# Side-chain replacements in a minibinder against YabP

YabP is a bacterial spore protein, and the sequence used here may represent one domain of it. Its binding site combined two surfaces: strands and loops carrying both hydrophobic and acidic side chains, and a C-terminal helix rich in phenylalanine.

Target sequence: MNSYYDQKGSSSVPEQHDVTMKGRKHLDISGVKHVESFDNEEFLLETVMGMLSVRGQNLQMKNLDVEKGIVSIKGRVFDLVYLDEQQGDKAKGFFSKLFK

Starting binder, 94 residues: SALIAAVQALFKALRGLARRIRAGPSEDLEREYRRAAREFLREAREYVQRNPGDEESRKIVILALEVAMRWPEMVGMPPDPELEEIYREAKAVS

Predicted starting complex, target first:
């Protein structure tokens, strides 16, 4: 009996992470692996390039495409900060941001 | 939307409970976490069922479920079978 293994439909092109901001009011983010938390002042996103914090005012999620890893945000954007973590402490740093 | 705002409020409440559970495991806190998550997500599922054409709301409910199910593992709580069931049902709608 033959078993099929994964990877037949592998389109494992490395996921790209792009951030496009228009008018400081519309933010499109790709390469999003997970939305960890969001509210009207902060989105916390796990991306293929690391943990991204988007801070602003009156932030709203306008679009979520989990299969394509795309998140669209509307609102007044203050900053975008990547939360770099020390090697070996990556899980702790991310965990601490989420639950500090 | 009212659903997005409710999910934001849920995330704030659950994140606060998870933080407290991480600091000191407590059967009372874990029970409160499960109760709050289950109560909200049952109501959210009913909303989606009454509004079958509202795909955006279904996606938001699925996101809320994924977050609510993931945080217990990160703080050492056992998985919640009721949330897993609701999640499977929400995913199966398409």
């Amino acid at each position: 009996m033959n078993s099929y293994y994964d990877q037949k439909g592998s389109s494992s092109v490395p996921e790209q992470h792009d951030v496009t901001m228009k008018g400081r009011k519309h933010l499109d983010i790709s390469g999003v692996k997970h939305v960890e938390s969001f509210d009207n002042e902060e989105f916390l996103l796990e991306t293929v390039m690391g943990m991204l914090s988007v801070r602003g005012q009156n932030l709203q999620m306008k679009n979520l495409d989990v299969e394509k890893g795309i998140v669209s945000i509307k609102g007044r954007v203050f900053d975008l900060v990547y939360l770099d973590e020390q090697q070996g402490d990556k899980a702790k740093g991310f965990f601490s941001k989420l639950f500090k | 939307s009212a659903l997005i705002a409710a999910v934001q409020a849920l995330f704030k409440a659950l994140r606060g409970l998870a933080r407290r559970i991480r600091a000191g495991p407590s059967e009372d806190l874990e029970r409160e976490y499960r109760r709050a998550a289950r109560e909200f997500l049952r109501e959210a599922r009913e909303y989606v069922q009454r509004n079958p054409g509202d795909e955006e709301s279904r996606k938001i409910v699925i996101l809320a479920l994924e977050v609510a199910m993931r945080w217990p593992e990160m703080v050492g709580m056992p998985p919640d079978p009721e949330l897993e069931e609701i999640y499977r049902e929400a995913k199966a709608v398409s």

Every structure and outcome below reflects a computed view of the interface, and none was measured in a laboratory.

In the starting model, binder helices 1 and 3 faced YabP. Binder V7, Q8 and F11 gathered around target F38, while binder A18, R22, W71, M74 and V75 surrounded target F99. Each candidate carried one replacement and was compared with the reference, meaning the best design up to that point, initially the starting binder.

## 1. K59→Y

Relative to the reference, K59→Y gave a poorer predicted binder. Binder K59, on helix 3, had no consistent contact with YabP, yet the tyrosine variant could not be placed reliably on the target. The contacts did not explain the loss.

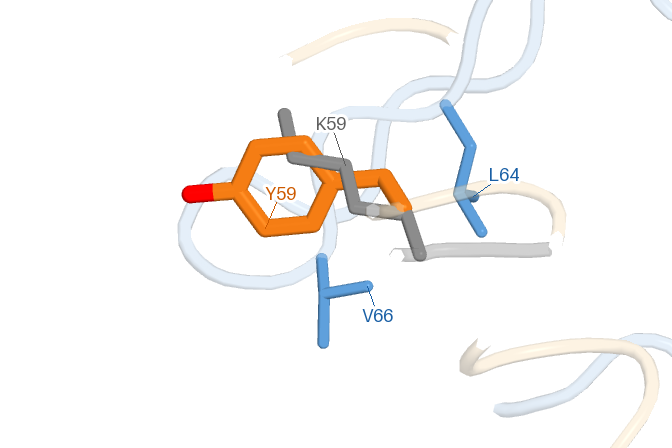
Binder K59→Y near target L64 and V66, with the old side chain in gray, the new one in orange and target residues in blue. These views use one predicted model apiece and draw its polar contacts as dashes; the text follows the consensus of the predictions, so the two can differ.

## 2. Q8→H

Modelled with YabP, the Q8→H variant appeared to bind more weakly. The glutamine on helix 1 had rested against target F38 and D39, whereas histidine left the binding arrangement uncertain. A rigid ring may have been a poor substitute for the flexible, amide-tipped chain.

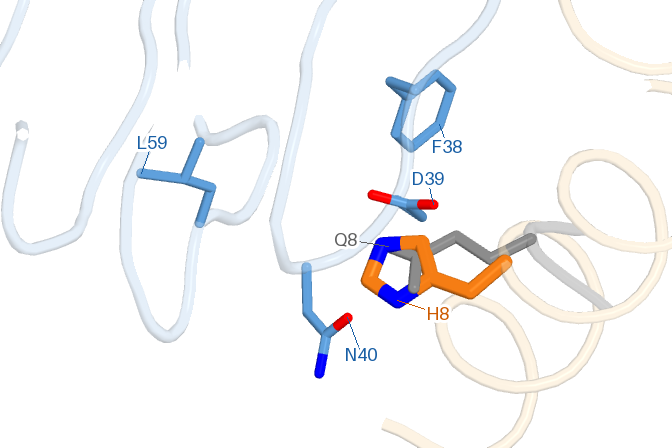
Binder Q8→H with target F38, D39, N40 and L59.

## 3. W71→I

As for W71→I, the candidate was predicted to bind worse. The tryptophan on helix 3 had lain against target L98 and F99, and no convincing complex emerged without it. Isoleucine was probably too small to cover that hydrophobic patch as the broad indole had.

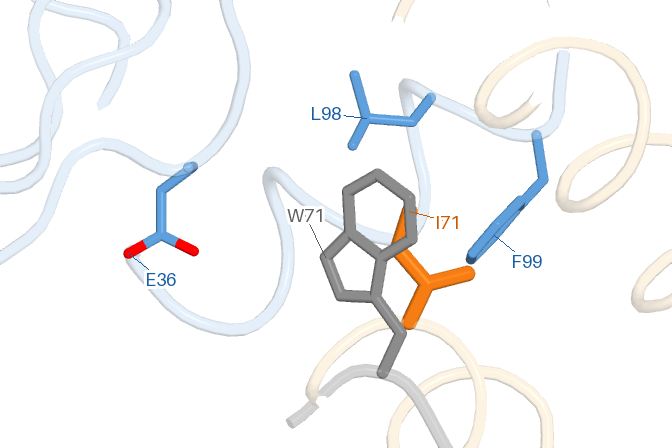
Binder W71→I with target E36, L98 and F99.

## 4. L63→A

With L63→A, computed binding was diminished. The leucine had reached from helix 3 to target V35 and L64, and the alanine variant found no well-defined position on YabP. Trimming the side chain to a methyl group likely removed useful nonpolar packing against the strands.

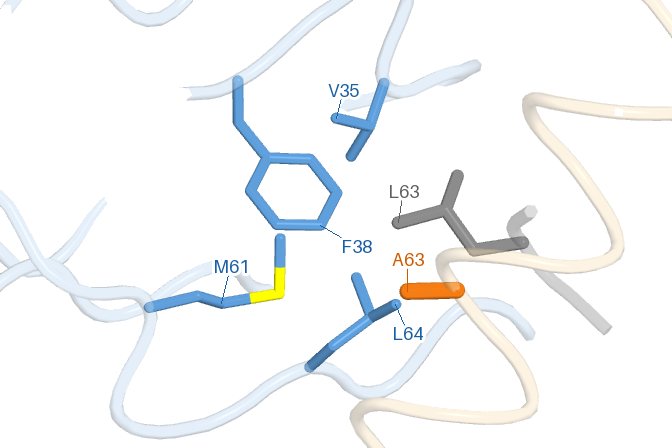
Binder L63→A with target V35, F38, M61 and L64.

## 5. I4→R

Compared with the reference, I4→R made a poorer binder in the prediction. The isoleucine, early in helix 1, had only grazed target F38 and M61, but with arginine the binder's placement became doubtful. A long, charged side chain may have been unsuited to those nonpolar neighbours. The starting design remained the reference.

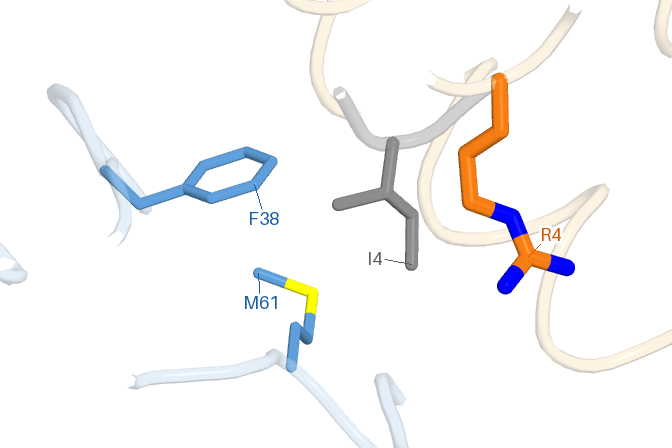
Binder I4→R, superimposed on the earlier design's pose, with target F38 and M61.

## 6. V67→I

The V67→I variant was modelled as a far stronger binder. Valine on helix 3 had scarcely reached target V35 and E36, while isoleucine, one carbon larger, settled against target E36 and F38. On helix 1, binder K12 also gained packing against target D39, a hydrogen bond to N40 and a salt bridge with E41. Better filling at one spot may have improved the seating of both helices. This candidate became the reference.

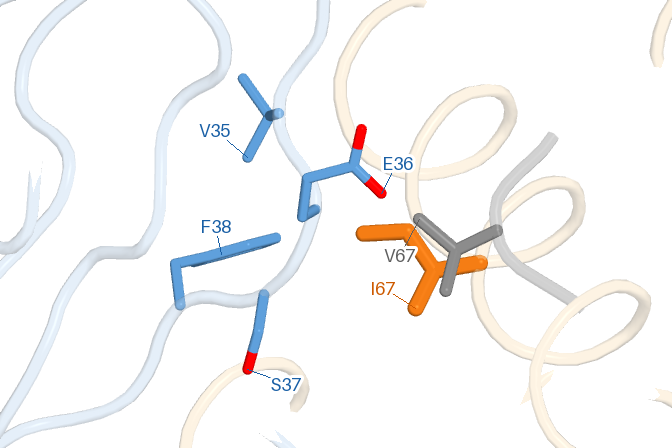
Binder V67→I with target V35, E36, S37 and F38.

## 7. K12→M

In the case of K12→M, predicted binding ended up far worse. The lysine had engaged target D39, N40 and E41, and the methionine variant gave no dependable complex. Methionine offered similar reach without a charged amino group, which suggested that the polar interactions with this acidic stretch mattered.

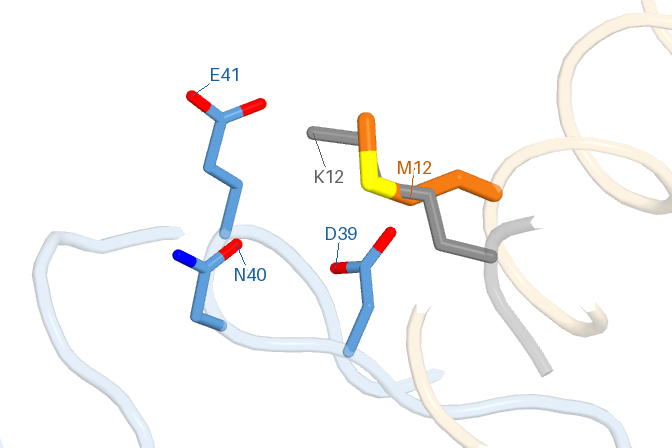
Binder K12→M with target D39, N40 and E41.

## 8. E56→N

With E56→N, computed binding was greatly enhanced. Glutamate on helix 3 had merely brushed target N63 and L64, whereas asparagine hydrogen-bonded to the backbone of target K62 and L64. An amide can donate as well as accept hydrogen bonds, which probably suited the exposed strand better than a carboxylate did. The backbone of binder S1 also gained a hydrogen bond to target Q60. The reference now carried V67→I + E56→N.

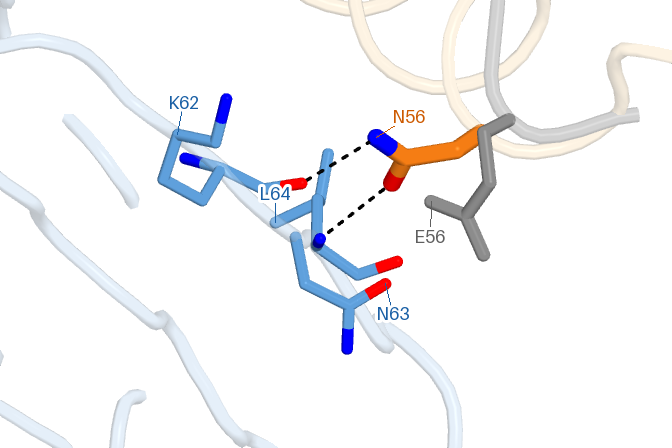
Binder E56→N with target K62, N63 and L64.

## 9. R19→V

Against the new reference, R19→V produced a far poorer predicted binder. Arginine on helix 1 had touched target F99 and hydrogen-bonded to the backbone of target L98. Valine kept the F99 contact but could not supply the bond, so a polar hold on the end of the target helix seemed important.

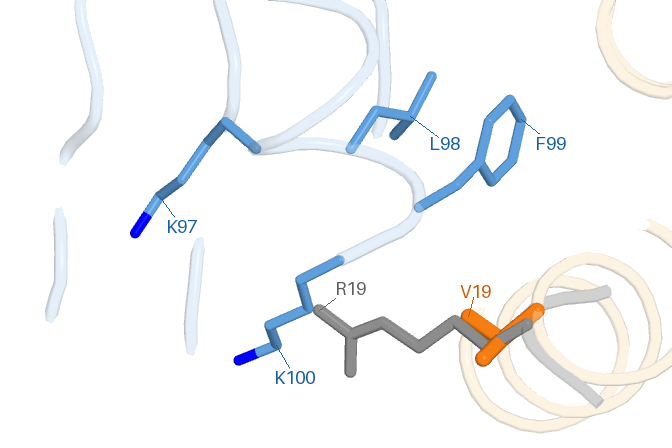
Binder R19→V with target K97, L98, F99 and K100.

## 10. Y87→M

In the modelled complex, the Y87→M variant appeared to bind more weakly. Neither side chain at this helix 4 position kept in contact with YabP, but the interface shifted. Binder F11, A64 and I67 gained contacts with target S37, F38 and V35, respectively, while binder I4 lost target Q60 and M61, and binder V7 lost target F38. An indirect effect through the binder's fold was possible.

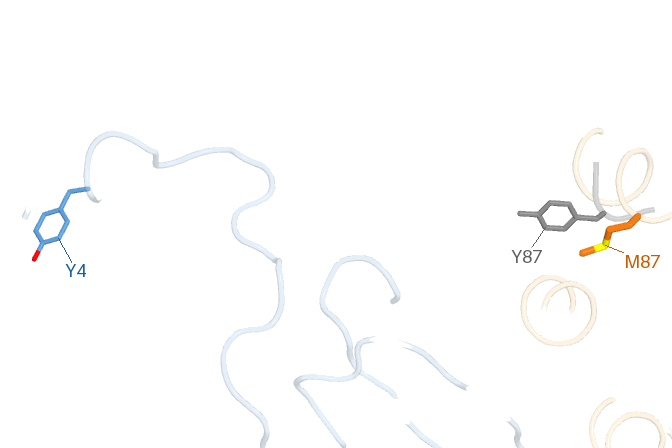
Binder Y87→M with target Y4.

## 11. R70→H

As for R70→H, the candidate was expected to bind far worse. Arginine on helix 3 had formed a salt bridge with target E36, and histidine made no lasting contact. Being shorter and mostly uncharged, it presumably could not pair with the carboxylate.

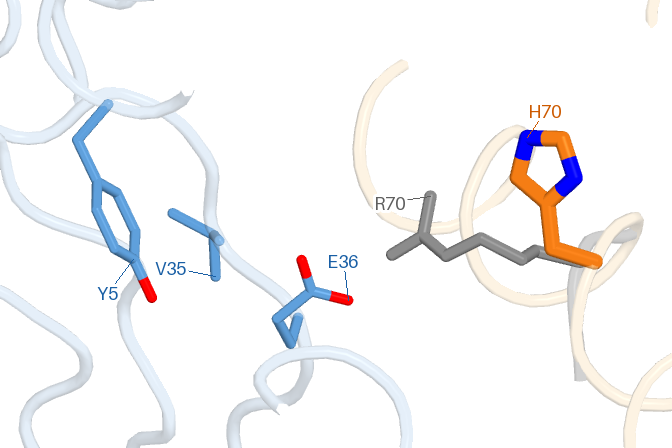
Binder R70→H with target Y5, V35 and E36.

## 12. Q8→M

With Q8→M, predicted binding fell sharply. In this reference, the glutamine lay against target F38, D39 and Q60 and hydrogen-bonded to the backbone of target D39, L59 and M61. Methionine retained only the F38 contact, and binder S1 and I4 lost their hold on the target's Q60–M61 segment. Binder R15 gained interactions with target S37, F38 and D39, but these apparently could not make up for the amide's network.

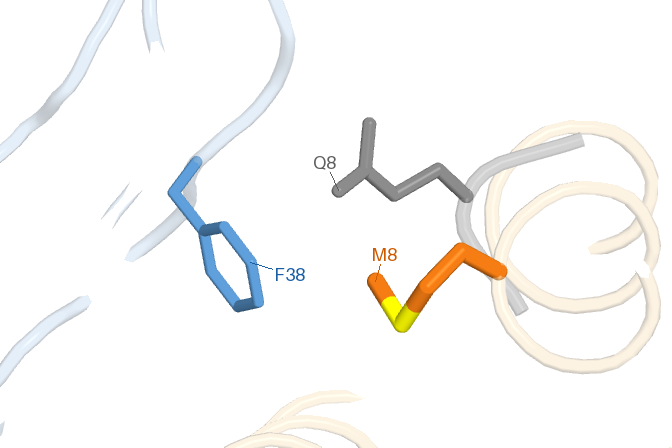
Binder Q8→M with target F38, the old binder superimposed on the new pose.

## 13. I4→V

Relative to the reference, I4→V gave a far poorer computed binder. Isoleucine by then sat against target Q60 and M61, and valine touched the same residues. The smaller side chain may have fitted less snugly, but the contacts did not account for so large a loss.

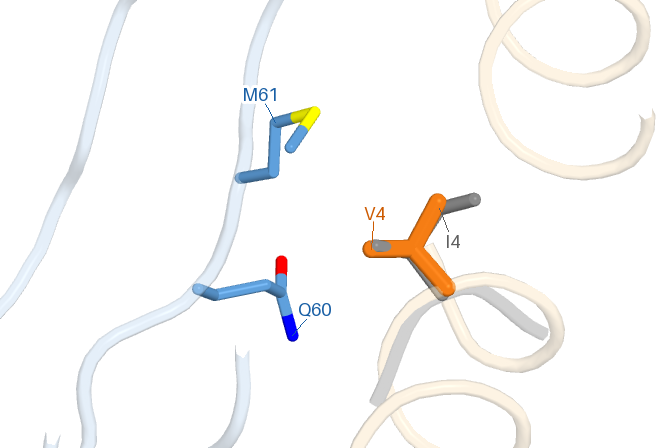
Binder I4→V with target Q60 and M61.

## 14. K91→Q

Modelled with YabP, the K91→Q variant seemed about equivalent as a binder. Neither lysine nor glutamine on helix 4 engaged the target consistently, so this charge probably mattered little. The replacement was not carried forward.

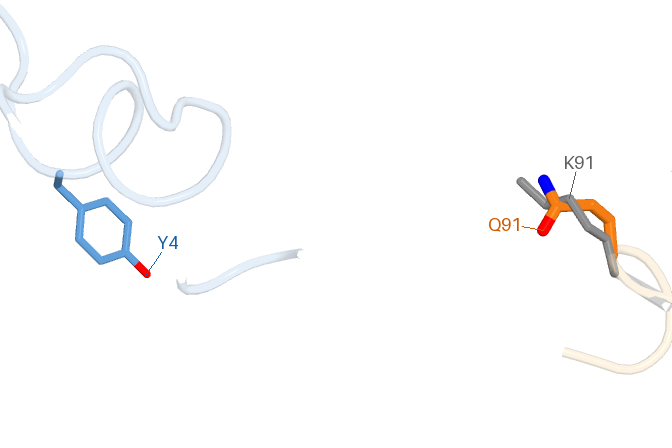
Binder K91→Q with target Y4.

## 15. R22→L

In the case of R22→L, the candidate was predicted to bind about as well as before. Both side chains reached from helix 1 to target F95, and leucine removed a positive charge close to target K100. Elsewhere, binder I67 gained contact with target V35, while binder K12 lost its packing against target D39. These changes may have been minor or offsetting, and the reference was retained.

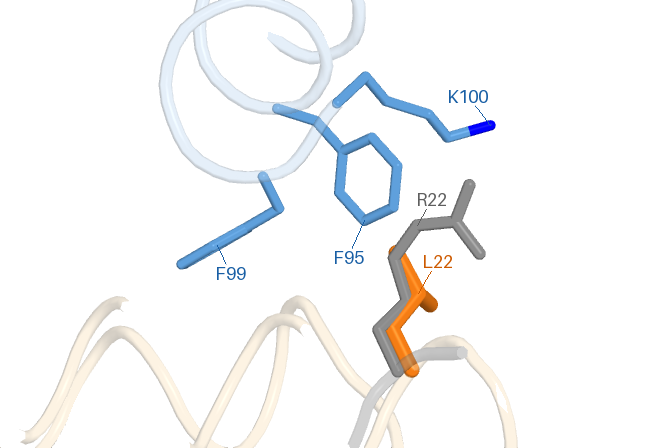
Binder R22→L with target F95, F99 and K100.

## 16. Q8→S

With Q8→S, computed binding was greatly diminished. Serine touched target D39 and hydrogen-bonded to the backbone of target N40, but lacked glutamine's bonds to target D39, L59 and M61. Binder S1 and I4 again let go of the target's Q60–M61 segment. Taken with histidine and methionine, this suggested that the position needed both glutamine's length and its amide.

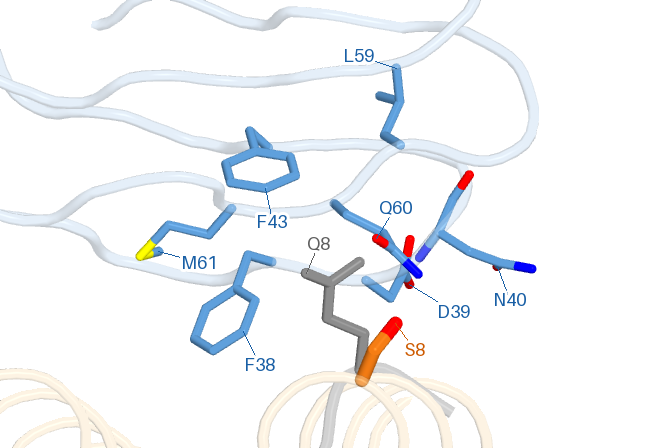
Binder Q8→S with target F38, D39, N40, F43, L59, Q60 and M61.

## 17. F11→L

Compared with the reference, F11→L made a better predicted binder. Leucine on helix 1 kept the contact with target F38, while binder N56, A64 and I67 gained packing against target N63, F38 and V35, respectively. Binder I4 lost target M61, and binder V7 lost target F38. The smaller side chain may have let helix 3 settle closer, and this candidate became the reference.

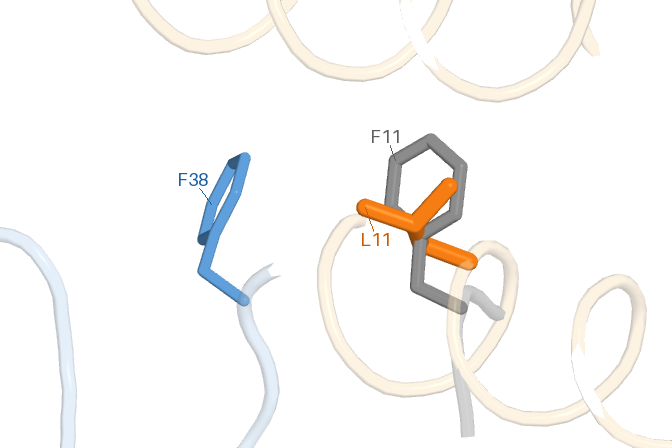
Binder F11→L with target F38.

## The resulting design and the target's preferences

The best design carried V67→I + E56→N + F11→L. It was predicted to bind far better than the start, and its interface was modelled with confidence.

Final sequence: SALIAAVQALLKALRGLARRIRAGPSEDLEREYRRAAREFLREAREYVQRNPGDENSRKIVILALEIAMRWPEMVGMPPDPELEEIYREAKAVS

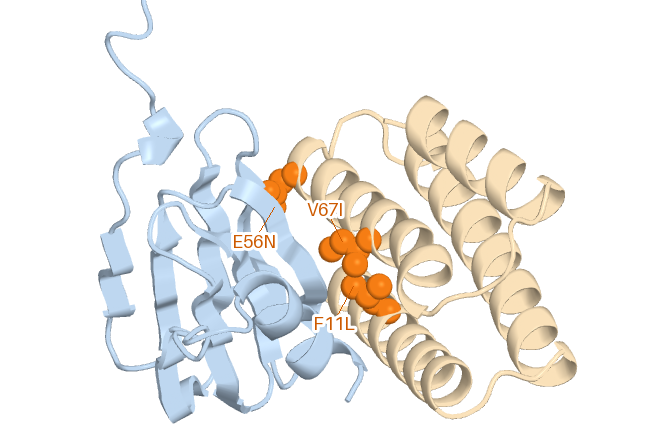
The whole final complex, with YabP in pale blue, the binder in pale orange and the side chains that differ from the start as orange spheres.

The predictions favored a closely fitted hydrophobic centre around target V35 and F38, with leucine at binder positions 11 and 63 and isoleucine at 67. They also preferred isoleucine at binder position 4, beside target Q60, and the large ring of binder W71 against target L98 and F99.

Around that centre, they favored amides at binder Q8 and N56 for hydrogen bonding to the target backbone. Long, basic side chains were preferred at binder K12 and R70, which paired with target E41 and E36, respectively, and at binder R19, which reached the backbone of target L98.

The models argued against shrinking binder I4, L63 or W71, putting arginine at position 4, or giving up those polar interactions. Binder positions 22 and 91 tolerated the replacements tried, but K59→Y and Y87→M both lowered predicted binding, so a lack of direct contact did not make a position safe to change.